# CDR3 mutations in a nanobody designed against HypA

A glutamate on a helix of the target, approached by several side chains of a single binder loop, marks the site examined here. The target is hydrogenase maturation factor HypA from Planctomycetia, and the binder is a 126-residue nanobody. All structures and effects on binding are computed, not measured, and may be mistaken.

Target sequence: MHELSIALAILDAASEEAARLDGARVLAIHLRFGPLSGVVEEALRSAFELAREGTPFGETSLVFEAVPLVAFCPSCDAERPVASIRHLRCAECGGPASHVVRGRELEVVALEVEP

Starting nanobody: QVQLVESGGGLVQAGGSLRLSCAASGNLSGVLSMGWYRQTPGSQRELVATIDIEPFGGAGNTNYVDSVKGRFTISGDNAKNTVYLQMSSLKPEDTAVYYCNLEQRNLRTGIRISYWGQGTQVTVSS

Structure prediction before any mutation:
């Protein structure tokens, strides 16, 4: 289900945007992703390279923009960085976080084009 | 869609000057900034200078790589949708292909589109 399906979805999103750019060559796709997106960066990069073959994106680079893992810490009553993705603990106080605020992102956020 | 037309490159002796121009046309809604980058063979494209377009009418902030501060000046002519890079006191190290860049947010999708020109060669002889 994983990285190849995600790579195809990335290409679909990029294709929809590129359709508005009439004849522009897409040099790079920028993907925002977080540690809880369910994606391993190297696996997604490999899947993307496979998925782009034979498409207009055959030479297109995938550029990753990392999103930090942030969760709500009830002890601090604040949004805090998390020390470990495995056990979601506040990096400030070490207490358990109640819910993830940021870190699940997986989305196309930019294209680099040559008109 | 946006088009960029670059001009002004060429061969110049060290200590000389050049002025690069980049005229933008097409749908310019949502433009965030314009600027210049440069690249030598085997290296990544390096920022040279940018000028921001502020949504509330402020004159755009400029940013320069350290190696060109005091020698290069970026400026804009809003009436012509054109940015300029005035390059003075040129050094052989400034030899590169110079690319115009335009950053635009697609107001319908929120996706940022980064446009790159074709590049213009600047060669500084010693």
């Amino acid at each position: 289900m994983h990285e190849l399906s995600i790579a195809l979805a990335i290409l679909d999103a990029a294709s929809e945007e590129a359709a508005r750019l009439d004849g522009a060559r897409v040099l790079a796709i920028h993907l925002r992703f977080g540690p809880l997106s369910g994606v391993v960066e190297e696996a997604l990069r490999s899947a993307f390279e496979l998925a782009r073959e034979g498409t207009p994106f055959g030479e297109t680079s995938l550029v990753f923009e990392a999103v930090p893992l942030v969760a709500f810490c009830p002890s601090c009553d604040a949004e805090r960085p998390v020390a470990s993705i495995r056990h979601l603990r506040c990096a400030e106080c070490g207490g358990p976080a109640s819910h993830v605020v940021r870190g699940r992102e997986l989305e196309v956020v930019a294209l680099e084009v040559e008109p | 869609q946006v088009q960029l037309v670059e001009s002004g490159g060429g061969l110049v002796q060290a200590g000389g000057s050049l002025r690069l121009s980049c005229a933008a046309s097409g749908n310019l809604s949502g433009v965030l900034s314009m600027g210049w980058y440069r690249q030598t063979p085997g290296s990544q494209r390096e920022l040279v200078a940018t000028i921001d377009i502020e949504p509330f009418g402020g004159a755009g902030n400029t940013n320069y790589v350290d190696s060109v501060k005091g020698r290069f000046t970026i400026s804009g002519d809003n009436a012509k949708n054109t940015v300029y890079l005035q390059m003075s006191s040129l050094k052989p190290e400034d030899t590169a292909v110079y690319y115009c860049n335009l950053e635009q947010r697609n107001l319908r999708t929120g996706i940022r589109i980064s446009y790159w020109g074709q590049g213009t060669q600047v060669t500084v002889s010693s």

Numbering is sequential along each chain, with no antibody scheme applied. Initially, the binder's CDR3 residues Asn106 and Thr109 hydrogen-bond to that glutamate, target Glu17. Binder Arg112, Ser114 and framework Trp116 pair through their backbones with the target strand at Val109, Leu111 and Val113, while binder Ile111 and Ile113 lie between strand and helix. Every mutation is in CDR3, and each variant is compared with its parent, the best design up to that point.

## Thr109His

Thr109His reduces predicted binding. The parent's threonine hydrogen-bonds to target Glu17, but the variant has no reliable pose from which to read new contacts. The larger ring may fit poorly beside the helix.

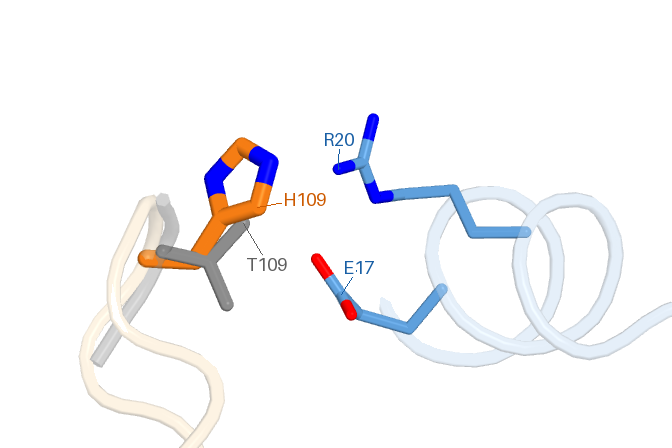
Thr109His beside target Glu17 and Arg20, with the old side chain in gray, the new one in orange and target residues in blue. Here and below, any dashes link polar atoms that lie close in one sampled model; a bond that most other predictions lack is treated as absent in the text.

## Arg112Met

With Arg112Met, predicted binding is essentially unchanged, and the parent stays. Methionine gives up the salt bridge to target Glu65 but keeps the backbone hydrogen bonds to Val109 and Leu111 and the contact with Ala110. The charge appears dispensable when another long side chain takes its place.

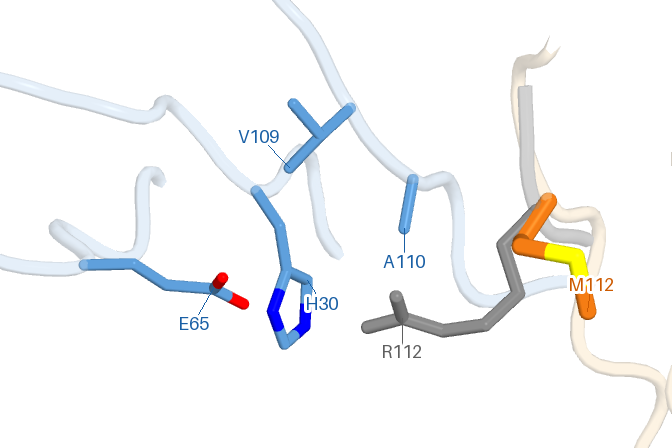
Arg112Met with target His30, Glu65, Val109 and Ala110.

## Tyr115Trp

Tyr115Trp is expected to be a stronger binder and becomes the parent. Tyrosine rests against target Val113 and Pro115, and tryptophan additionally reaches Leu21 and Ala24. This patch is nonpolar, so a more hydrophobic side chain without the hydroxyl may suit it, whether or not the extra reach matters.

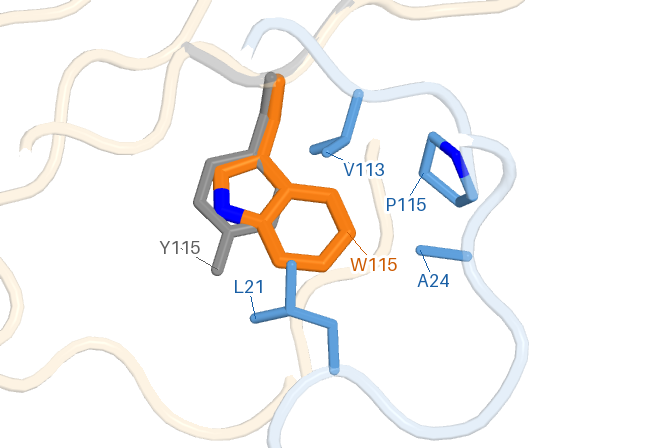
Tyr115Trp with target Leu21, Ala24, Val113 and Pro115.

## Asn106Lys

Asn106Lys leaves predicted affinity about level and is not adopted. Lysine loses asparagine's hydrogen bond to target Glu17 and only grazes Leu21, while binder Ile113 also loses touch with Glu17. However, binder Arg108 gains a salt bridge to Glu17 and a contact with target Arg20, which may offset these losses.

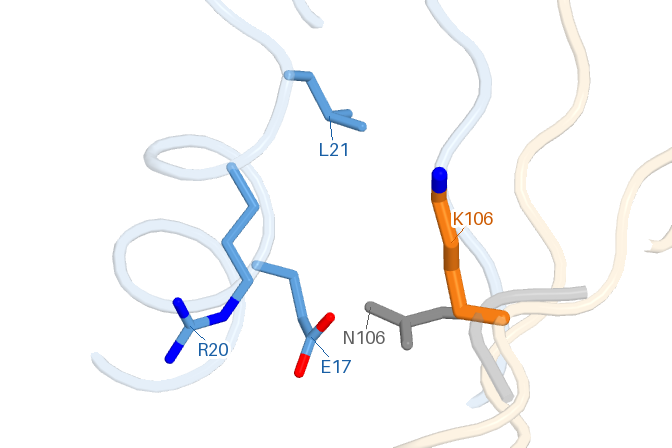
Asn106Lys with target Glu17, Arg20 and Leu21.

## Asn106Asp

Predicted binding is improved by Asn106Asp, which is carried forward. Aspartate stays against target Glu17, without the hydrogen bond, and forms a salt bridge with target Arg20. Its nearness to Glu17 brings two negative charges together, but attraction to the arginine apparently outweighs that repulsion.

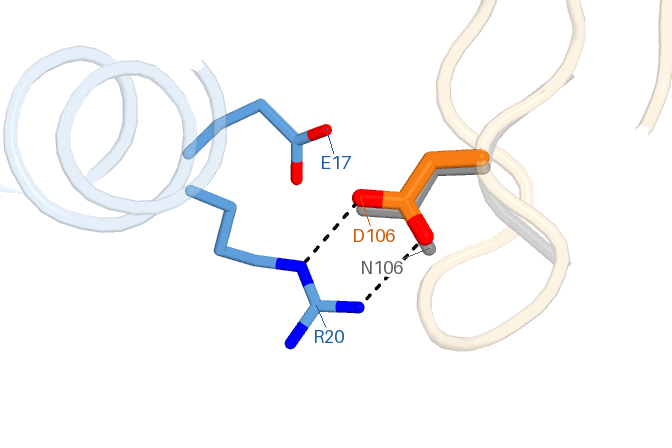
Asn106Asp with target Glu17 and Arg20.

## Thr109Arg

Predicted affinity falls with Thr109Arg. Threonine's hydrogen bond to target Glu17 gives way to a salt bridge, but the new positive charge also sits near target Arg20. Binder Asp106 and Ile113 lose contact with Glu17, although Ile111 gains target Val109. The long side chain probably disturbs the loop's fit, in addition to any repulsion.

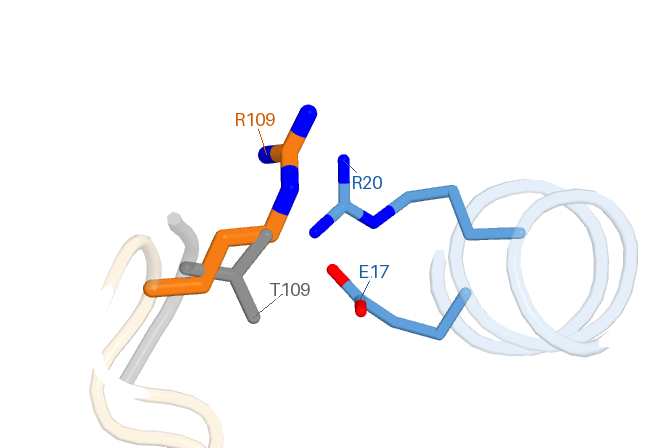
Thr109Arg with target Glu17 and Arg20.

## Ile111Arg

By the model, Ile111Arg is less likely to bind. Isoleucine lies against target Glu17 and Ala110, whereas arginine, in a different binding pose, meets target Leu27 and forms a salt bridge with Glu112. The relocation suggests that a long, charged side chain does not suit the original space.

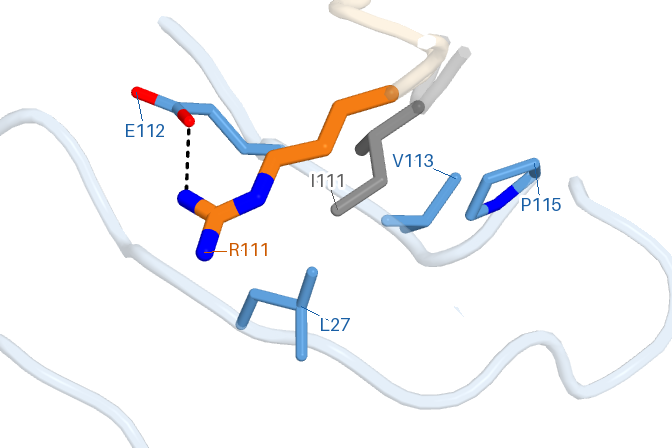
Ile111Arg with target Leu27, Glu112, Val113 and Pro115, the old binder superimposed on the new pose.

## Ile111Tyr

Ile111Tyr sharply reduces predicted binding. Tyrosine makes no consistent target contact in place of isoleucine's packing against Glu17 and Ala110. The pose shifts, and binder Asp106 no longer rests on Glu17. The ring may be too bulky to sit between helix and strand.

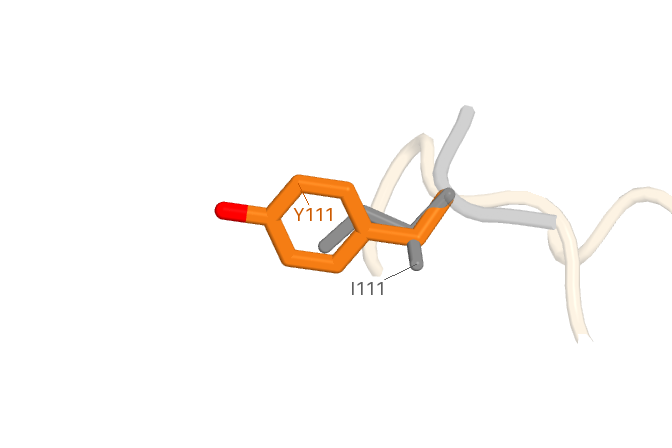
Ile111Tyr, with the old binder superimposed on the new pose and no target residue near enough to draw.

## Trp115Val

Trp115Val makes little difference to predicted binding, so tryptophan remains. Valine keeps target Val113 and Pro115 but loses Leu21, Ala24 and Glu114, the last of which tryptophan also touches in this parent. Contact area therefore does not explain tryptophan's advantage over tyrosine. Hydrophobic character, which valine shares, may matter more.

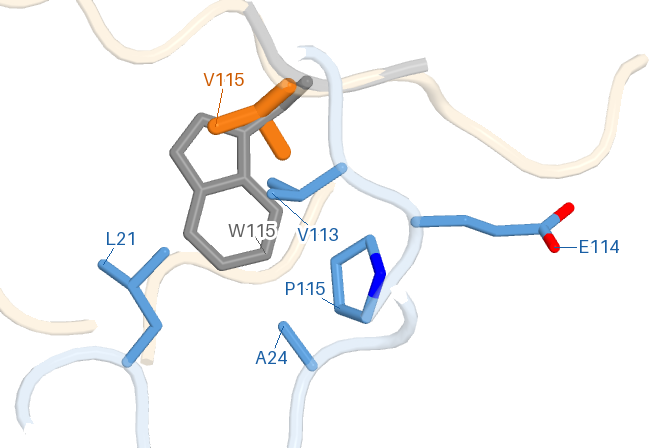
Trp115Val with target Leu21, Ala24, Val113, Glu114 and Pro115.

## Ile111His

Ile111His is expected to be a much weaker binder. The pose changes, and histidine trades isoleucine's contacts with target Glu17 and Ala110 for packing against Leu27 and Glu112 and a hydrogen bond to the latter. As with arginine, a new polar interaction does not seem to compensate for leaving the original site.

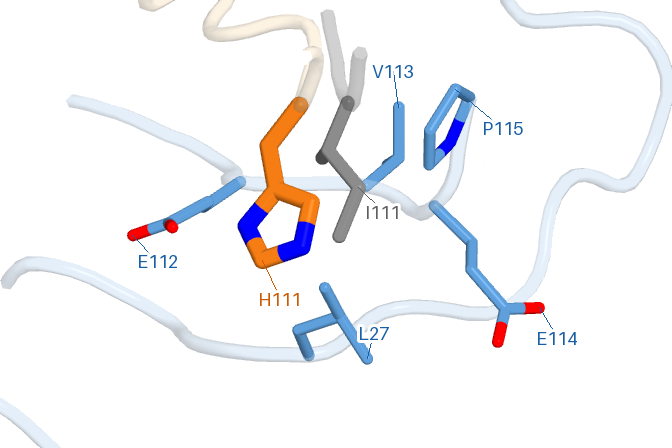
Ile111His with target Leu27, Glu112, Val113, Glu114 and Pro115, the old binder superimposed on the new pose.

## Thr109Tyr

Predicted affinity falls steeply with Thr109Tyr. Tyrosine lies against target Arg20 and hydrogen-bonds to it instead of Glu17. Binder Ile111 again gains target Val109, and binder Asp106 again loses its packing on Glu17. Histidine, arginine and tyrosine differ chemically but are all larger than threonine, which points to size as their shared problem.

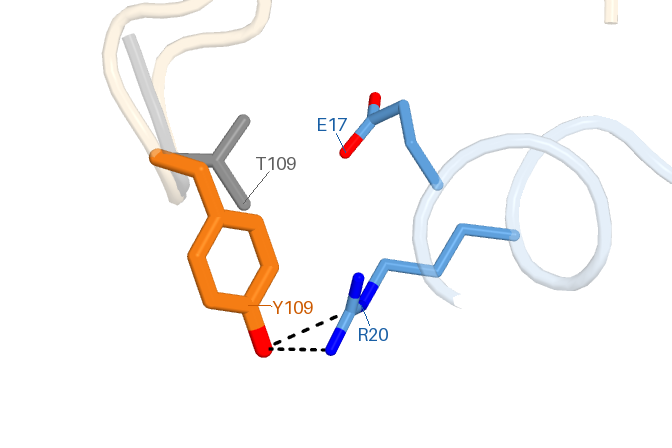
Thr109Tyr with target Glu17 and Arg20.

## Arg108Asp + Ser114Lys

Arg108Asp + Ser114Lys improves predicted binding, and both mutations enter the parent. At binder position 108, a positive charge beside target Arg20 becomes a salt bridge with it. Lys114 retains serine's backbone bonds to target Leu111 and Val113 and its contact with Glu112, without forming a salt bridge. Binder Gln3 also gains target Pro115, and binder Thr109 gains Arg20. The charge reversal is a plausible cause, but neither mutation is tested alone.

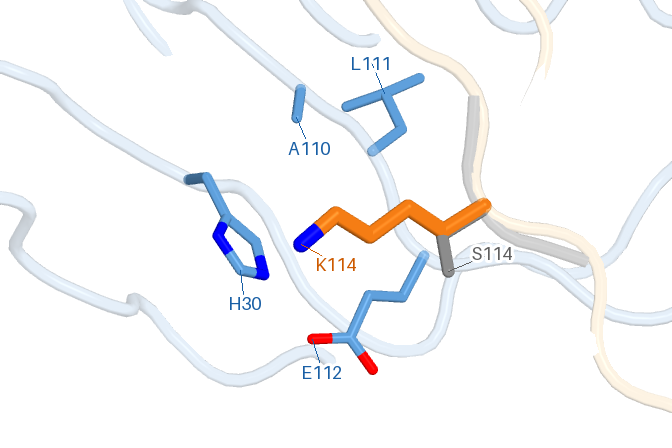
Ser114Lys with target His30, Ala110, Leu111 and Glu112.

## Ile111Leu

Ile111Leu is far less likely to bind, according to the model. No dependable pose emerges, so the fate of the contacts with target Glu17 and Ala110 is unknown. Leucine matches isoleucine in size and hydrophobicity, suggesting that shape matters: isoleucine branches nearer the backbone, a feature that also favors extended conformations.

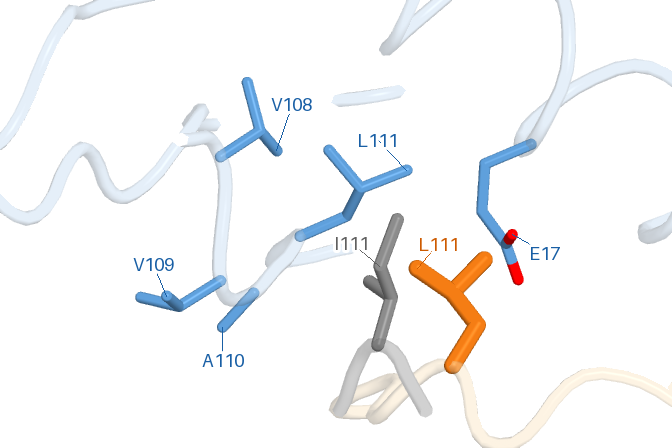
Ile111Leu superimposed on the parent's pose, with target Glu17, Val108, Val109, Ala110 and Leu111.

## Arg112Ser

Arg112Ser causes a large drop in predicted binding. Serine loses the salt bridge to target Glu65 while keeping the backbone bonds and the Ala110 contact, just as methionine does in an earlier parent without penalty. Its own contacts thus do not explain the drop. Binder Thr109 stops packing against target Glu17 and Trp115 loses Glu114, so a long side chain here may help hold the loop in position.

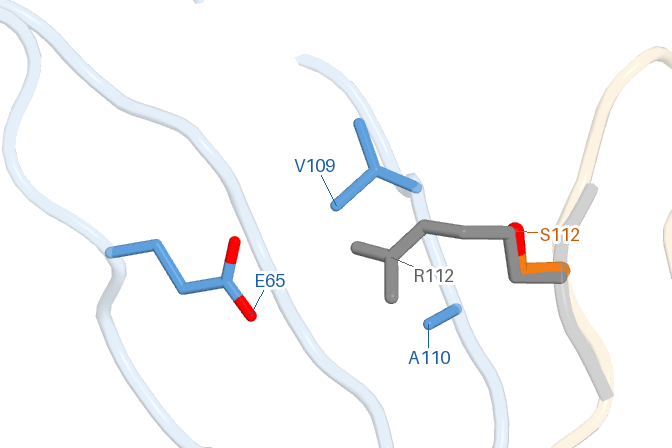
Arg112Ser with target Glu65, Val109 and Ala110.

## Ile113Pro + Lys114Glu

Predicted binding is greatly reduced by Ile113Pro + Lys114Glu. In the parent, Ile113 nestles against target Glu17, Leu21, Leu111 and Val113, and Lys114 pairs with the strand. The variant yields no trustworthy pose. Proline could distort the paired backbone, and glutamate could repel target Glu112, but their effects cannot be separated.

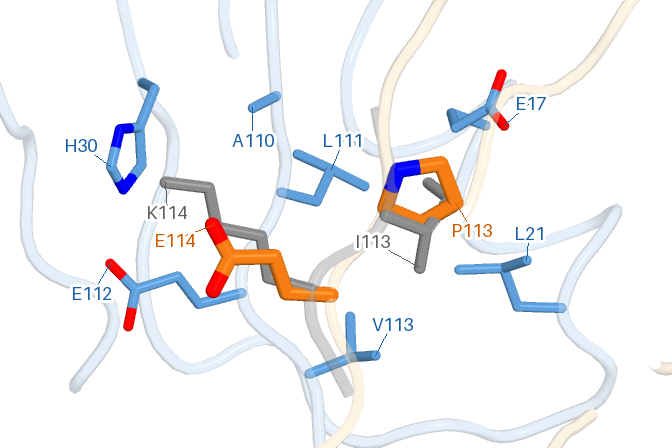
Ile113Pro + Lys114Glu superimposed on the parent's pose, with target Glu17, Leu21, Leu111, Glu112 and Val113 among the residues drawn.

## Asp106Met + Lys114Thr

Asp106Met + Lys114Thr is expected to be a weaker binder. Methionine loses the salt bridge to target Arg20 and only brushes Glu17, while threonine preserves lysine's backbone bonds and Glu112 contact. Binder Asp108 and Thr109 stop packing against Arg20 and Gln3 leaves target Pro115, although Ile111 gains target Val109. A looser hold on Arg20 is a reasonable explanation, but either mutation could contribute.

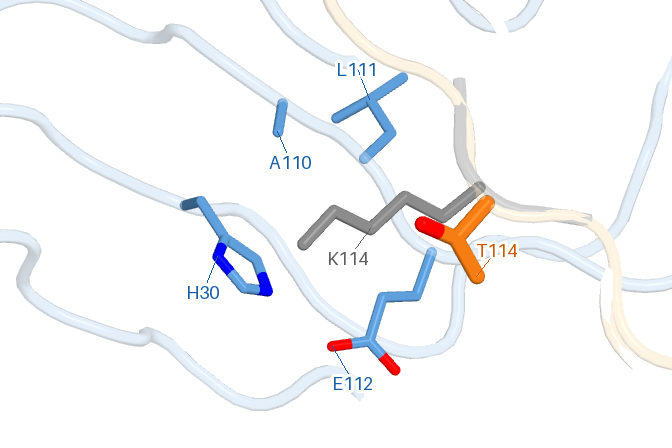
Lys114Thr with target His30, Ala110, Leu111 and Glu112.

## The resulting design

The best design carries Asn106Asp + Arg108Asp + Ser114Lys + Tyr115Trp. Its predicted binding is much improved over the start, and its modelled interface is of moderate confidence.

Final nanobody: QVQLVESGGGLVQAGGSLRLSCAASGNLSGVLSMGWYRQTPGSQRELVATIDIEPFGGAGNTNYVDSVKGRFTISGDNAKNTVYLQMSSLKPEDTAVYYCNLEQRDLDTGIRIKWWGQGTQVTVSS

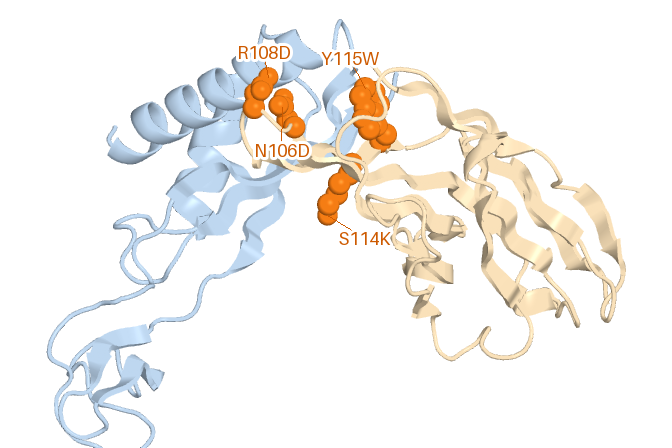
The final complex, with the target in pale blue, the binder in pale orange and side chains that differ from the start as orange spheres.

## What the target favors

The predictions favor a CDR3 that pairs with the target strand through the backbones of binder residues 112, 114 and 116 while packing toward the helix. Isoleucine is preferred at binder position 111, where even leucine is poorly tolerated. Ile113 makes broad contact, although it is never changed alone. Position 112 appears to need a long side chain more than a charge, and position 115 suits a hydrophobic residue, tryptophan or valine, against target Val113 and Pro115.

At the helix, the predictions favor a small hydrogen-bonding threonine at binder position 109 for target Glu17 and an aspartate at 106 for target Arg20. Binder Asp108 and Lys114 are supported only as a pair. The changes to avoid are bulky residues at 109, replacement of Ile111, serine at 112, and proline at 113 combined with glutamate at 114. A new salt bridge or hydrogen bond does not improve predicted binding in the variants where it comes at the expense of the loop's existing fit.